# Nanobody variants against Amoebiasin-2

The starting design was a nanobody (VHH) with no reliably predicted way of sitting on its target, Amoebiasin-2 from Entamoeba histolytica. All structures and shifts in binding described here came from computer modelling of the interface, and none was measured.

Target sequence: AIHILTEKEDHATLHISFNDLIKIQLRTNPSTGYAWNIEYPTDTFSLSQDTIKAEPHPSGMVGFPSIREIQLKPLKVGTTTIKLGYSRPWEKGKEPLRSLTYSVVIR

Starting nanobody: QLQLVESGGGLVQAGGSLRLSCTASGSTYAMGWFRQGPGKEREFVAYINLLYGNTYYADSVKGRFTISRDNAKNTLYLQMNSLKSEDTAVYYCAAGTPGSLRLKVWGKGTRVTVSS

Predicted structure:
Amino acid sequence: AIHILTEKEDHATLHISFNDLIKIQLRTNPSTGYAWNIEYPTDTFSLSQDTIKAEPHPSGMVGFPSIREIQLKPLKVGTTTIKLGYSRPWEKGKEPLRSLTYSVVIR
Amino acid sequence: QLQLVESGGGLVQAGGSLRLSCTASGSTYAMGWFRQGPGKEREFVAYINLLYGNTYYADSVKGRFTISRDNAKNTLYLQMNSLKSEDTAVYYCAAGTPGSLRLKVWGKGTRVTVSS
């Protein structure tokens, strides 16, 4: 199965099977320089997709939001956490504008 | 392991141009340039998001510096035009790791000296 995570699922606990997939879908506005930065245990997940899709918008509009899609595949069972921060990558030491945390139980 | 090697630094007269290069040993989603002048803290110069293609510049270099990438050579460039003495610094290349757009990997730097 594929489990969808958005900003709505912040602080939620997701229960998945080892052969399931996680798809994280988040709004982003690349024209502002802000981007989602994901932190996950690389021994627990592999990142199998990382794409950006434009949402439909009026022609010629600049700065219109897009959807960042990140797909993770479990590598082992257990309980773990995925974190994301929305920040400008070159601004070191600043707090992210938004933060997300997902708890994942993999059986 | 991602490794970054800068080149192209040197001595150049004010008003002149110089192109810096940074070769990455592997894939990355984000790269940038920082610099540290004499007695100053390291400061942001330019950034490119290789997923989305966006570029960003410090105000002090806008219109004079251009960041670009040659995907075939896995090489990041910084074209520096209309150089000023205040551009004198050690220039550092930085890159993000897979799945992260944060700049976590750094090169050793290349020295640029702008003489008047």
């Amino acid at each position: 199965a594929i489990h969808i995570l958005t900003e709505k699922e912040d602080h939620a606990t997701l229960h998945i099977s080892f052969n399931d997939l996680i798809k994280i879908q988040l709004r982003t506005n690349p024209s502002t320089g802000y981007a989602w930065n994901i932190e996950y245990p690389t021994d627990t997940f592999s990142l199998s997709q990382d794409t950006i899709k434009a949402e439909p918008h009026p022609s010629g509009m600049v700065g219109f939001p897009s959807i960042r899609e990140i797909q993770l595949k479990p590598l082992k069972v257990g309980t773990t956490t995925i974190k994301l921060g929305y920040s400008r990558p070159w601004e070191k030491g600043k707090e992210p504008l938004r933060s997300l945390t997902y708890s994942v139980v993999i059986r | 392991q991602l490794q970054l090697v800068e080149s192209g630094g040197g001595l150049v007269q004010a008003g002149g141009s110089l192109r810096l290069s940074c070769t990455a040993s592997g894939s990355t989603y984000a790269m940038g340039w920082f610099r540290q002048g004499p007695g100053k803290e390291r400061e942001f110069v330019a950034y490119i998001n290789l997923l989305y293609g966006n570029t960003y510049y410090a105000d002090s270099v806008k219109g004079r510096f251009t960041i670009s990438r040659d995907n075939a050579k896995n090489t990041l460039y910084l074209q520096m035009n209309s150089l000023k003495s205040e551009d004198t610094a050690v220039y550092y290349c930085a890159a993000g790791t897979p799945g992260s757009l944060r700049l976590k990997v750094w090169g050793k730097g290349t020295r640029v000296t702008v003489s008047s």

Numbering is sequential along each chain, with no antibody scheme, and residues belong to the nanobody unless marked as the target's. Each variant was made from the parent sequence, meaning the best design up to that point.

## The CDR2 region and the middle of CDR3

Y47F+L51W+S100W+R102N altered the framework beside CDR2, CDR2 itself and CDR3, at positions with no assignable contacts. The predicted outcome was no real change in binding. Even with two added tryptophans the placement stayed uncertain, and the starting sequence was kept.

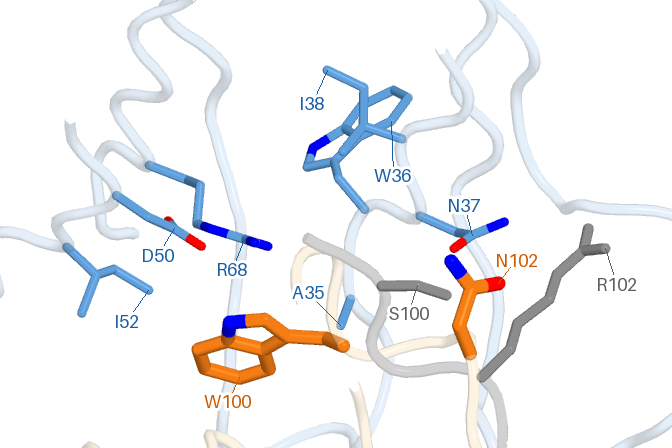
S100W and R102N near target N37, I38 and R68, with old side chains in gray, new ones in orange and target residues in blue. Dashes in these pictures mark polar contacts in a single prediction; the description keeps to bonds found in a majority of the models.

S100V replaced a small polar CDR3 residue, still without known partners, with a branched nonpolar one. With it introduced, the computed affinity rose slightly, and this variant became the parent sequence. A defined pose emerged, with V100 just grazing target N37 and I38. Such light contact hardly explained the gain, so valine may have acted through the shape of the loop.

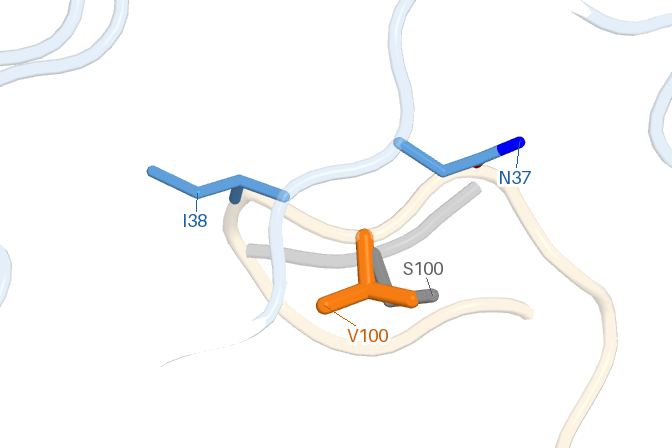
S100V beside target N37 and I38.

## Contacts around target P30, I52 and R68

Y52L removed a CDR2 ring that lay against target P30 and I52. Modelled engagement of the target waned. The variant could not be placed reliably, which suggested that this pose relied on the broad tyrosine ring to span those two nonpolar side chains.

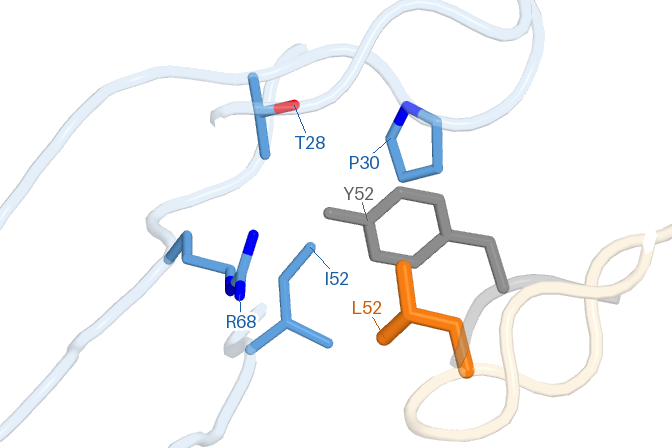
Y52L near target T28, P30, I52 and R68.

Y52F+G99A+L101F+K104R took the hydroxyl off that ring and altered CDR3. In the parent sequence, G99 made backbone hydrogen bonds with target D50 and R68, L101 made one with target N37 while resting on target R68, and K104 brushed target E39. Predicted affinity declined from that of the parent sequence. No dependable pose remained, and the loss could not be assigned to any one change.

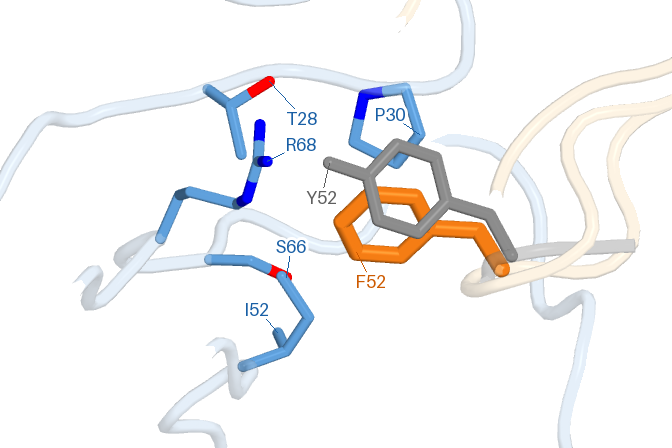
Y52F near target P30, I52, S66 and R68.

L101F alone put an aromatic ring in place of the leucine lying on target R68. The binder likely ranked slightly below the parent sequence. Its new contacts were unresolved, but the bulkier ring may have fitted this pose less well and disturbed the backbone bond to target N37.

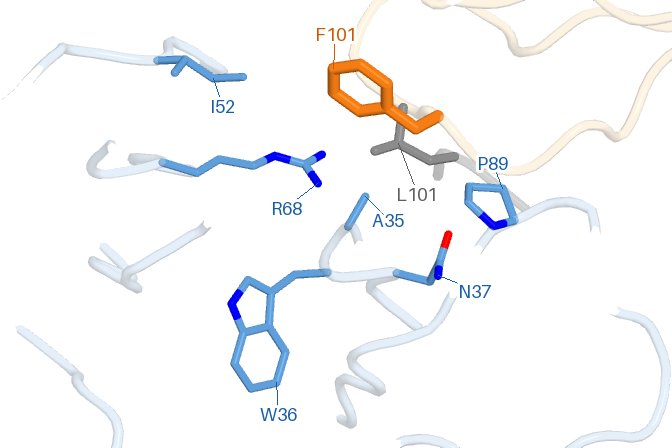
L101F among target W36, N37, R68 and P89.

Y56Q replaced a tyrosine at the end of CDR2 that hydrogen-bonded to the backbone of target P30 and G33 and leaned on target T32, G33 and W90. Computed binding was essentially unaffected, and the parent sequence was kept. The pose became uncertain, and the contacts did not explain why losing so well connected a ring cost so little.

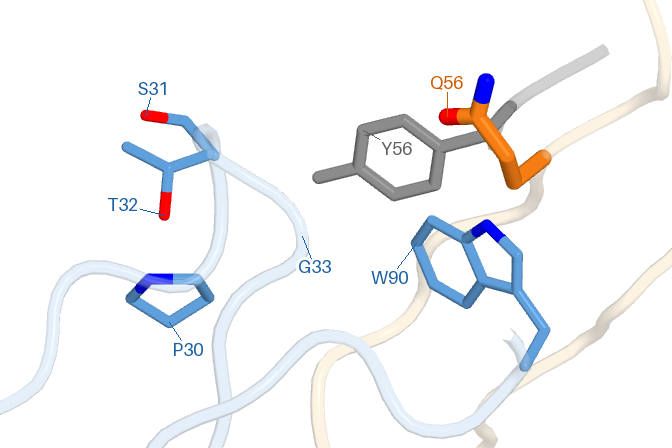
Y56Q beside target P30, T32, G33 and W90.

## Along the CDR3 loop

V100G stripped away the side chain that grazed target N37 and I38. The modelled outcome was no real change in binding, so valine stayed. Although the glycine variant had no clear placement, the tie suggested that valine's own contacts contributed little.

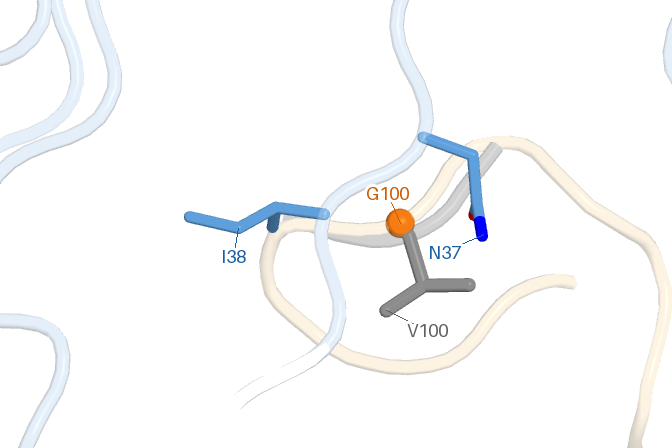
V100G next to target N37 and I38.

L103W greatly enlarged a residue that only skimmed target P89 and K92. With tryptophan introduced, the predicted affinity fell. No settled pose was found. The indole may have been too large here, since light contact need not mean spare room.

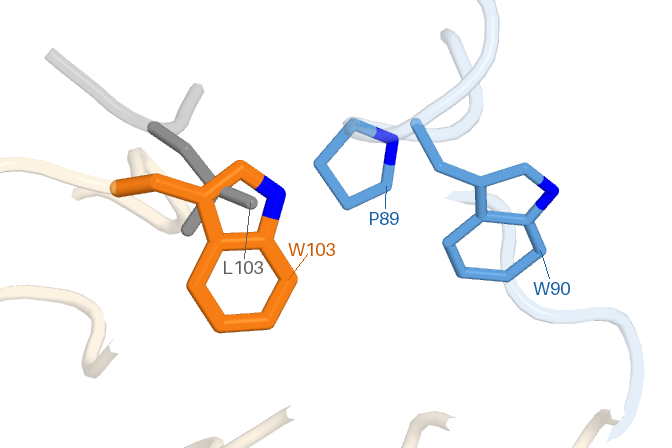
L103W near target P89 and W90.

Y52M+N54D+G99R+L103D altered CDR2 and CDR3 together. Y52 had rested on target P30 and I52, N54 on target P30, and L103 lightly on target P89 and K92, while G99 bonded to target D50 and R68. Engagement of the target weakened in the prediction. The pose was no longer defined. Placing acids beside nonpolar prolines could have been costly, as could losing the ring or the glycine, but these effects were not separated.

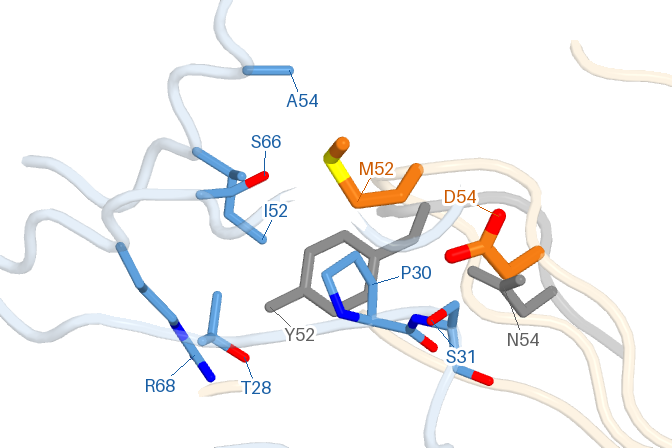
Y52M and N54D near target T28, P30, S31 and I52.

P98G exchanged a rigid residue, in marginal contact with target L47, for the most flexible one. Expected affinity dropped below that of the parent sequence. The variant lacked a reliable pose. With so little contact to lose, proline had probably served to hold CDR3 in shape.

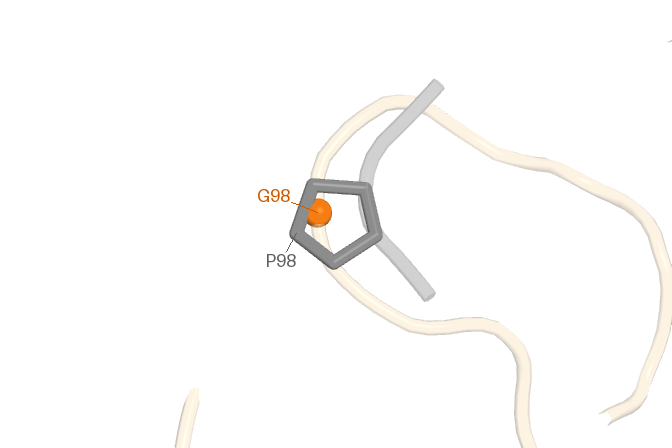
P98G, with no target residue close enough to be drawn.

G99I added a branched side chain where the backbone bonded to target D50 and R68. The binder likely ranked below the parent sequence. Its placement was unclear. Glycine plausibly allowed a close approach or a backbone turn that isoleucine could not, in keeping with the losses in the combinations containing G99A and G99R.

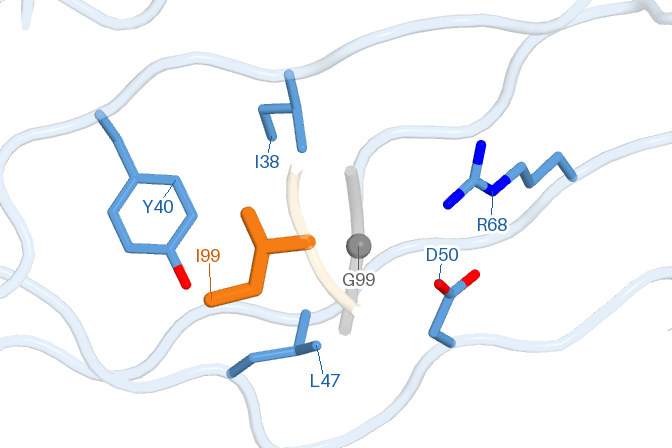
G99I among target I38, Y40, L47, D50 and R68.

## The target strands carrying N37 to E39 and D50 to I52

R102K kept the positive charge of a residue that lay against target N37 and E39, with a backbone hydrogen bond to the first and a salt bridge to the second. Predicted binding was enhanced, and the variant became the parent sequence. K102 settled against target N37 and P89 with neither polar bond. Its slimmer side chain may have fitted there well enough to outweigh their loss.

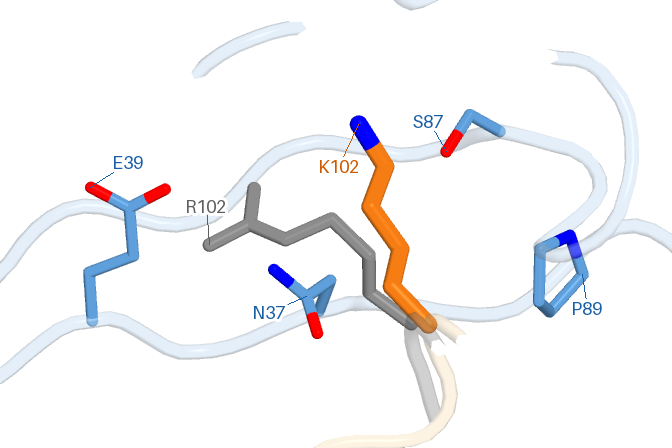
R102K near target N37, E39, S87 and P89.

Y52L+V100S+L101F+K104R restored the original serine and changed three other residues. Beforehand, Y52 covered target P30 and I52, V100 grazed target N37 and I38, L101 met target N37 and R68, and K104 had no consistent partner. The predicted outcome was a large gain in binding, and all four changes were carried forward.

The nanobody shifted its pose. L52 now lay along target D50, T51 and I52, and F101 rested on the nonpolar target I38. Target E39 took a hydrogen bond from S100 and formed a salt bridge with R104. In CDR1, the unchanged Y29 left target D50 to lie against target Y40 and L47, hydrogen-bonding to the former. No single change could be credited. Y52L and L101F had each been unfavorable alone in an earlier parent sequence, so their fit probably depended on the accompanying residues and the new pose.

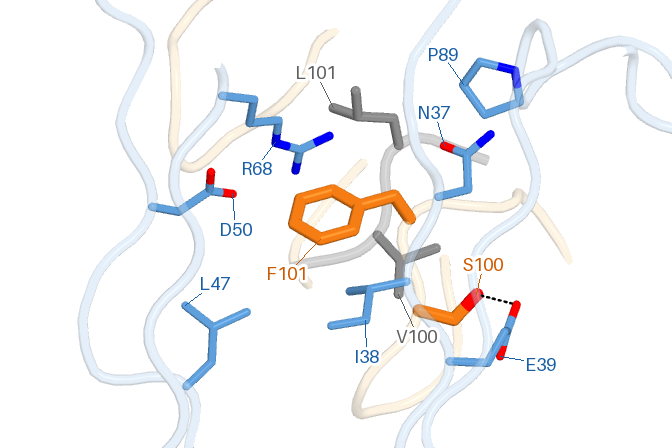
L101F and V100S near target N37, I38 and E39.

L52Y+P98T+G99I+L103D returned tyrosine to the position lying on target D50, T51 and I52, and altered CDR3. There, P98 had brushed target T42, G99 had skimmed target I38, E39, Y40 and T42, and L103 had pressed against target W90. With these changes introduced, the computed affinity fell sharply, and the parent sequence was kept. No trustworthy pose remained. A charge against target W90, a distorted loop or a ring unsuited to the shifted pose could each have contributed.

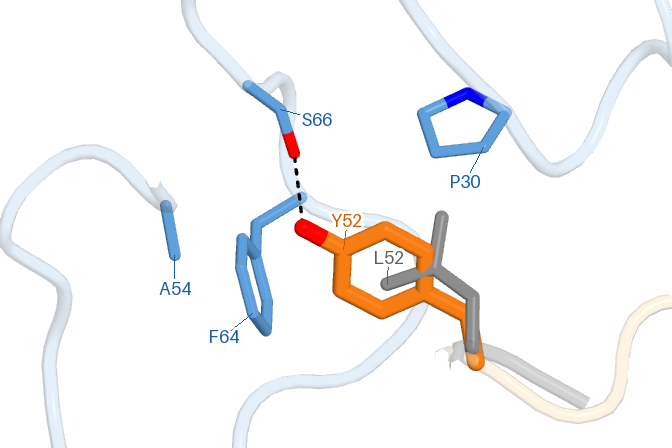
L52Y near target P30, A54, F64 and S66, with the old binder laid onto the new pose.

## The final interface

The best design carried Y52L+L101F+R102K+K104R relative to the start. It was predicted to bind far better than the starting nanobody, with moderate confidence in the modelled interface.

Final nanobody: QLQLVESGGGLVQAGGSLRLSCTASGSTYAMGWFRQGPGKEREFVAYINLLLGNTYYADSVKGRFTISRDNAKNTLYLQMNSLKSEDTAVYYCAAGTPGSFKLRVWGKGTRVTVSS

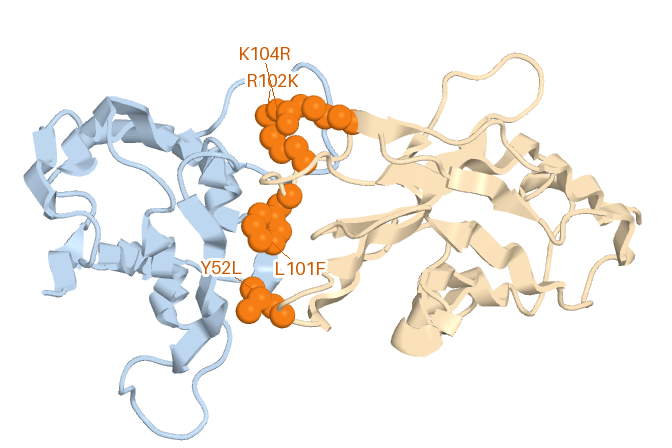
The whole final complex, with the target in pale blue, the binder in pale orange and side chains that differ from the start as orange spheres.

The predictions favored aromatic and nonpolar cover for target W90, supplied by F34, F44, Y47, Y56 and L103, although position 56 tolerated glutamine in an earlier parent sequence. Along the target's strands they favored a combination: leucines at 51 and 52 against target D50 to I52, phenylalanine at 101 on target I38, and a small hydrogen-bonding residue at 100 with arginine at 104 facing target E39. Lysine was preferred to arginine at 102, beside target N37 and P89, and tyrosine at 29 offered both packing and a hydrogen bond to target Y40.

The predictions disfavored glycine in place of P98, bulk in place of G99 and tryptophan at 103. Aspartate at 103 appeared only in losing combinations. They also argued against taking Y52L or L101F singly, as these were favorable only as part of the set.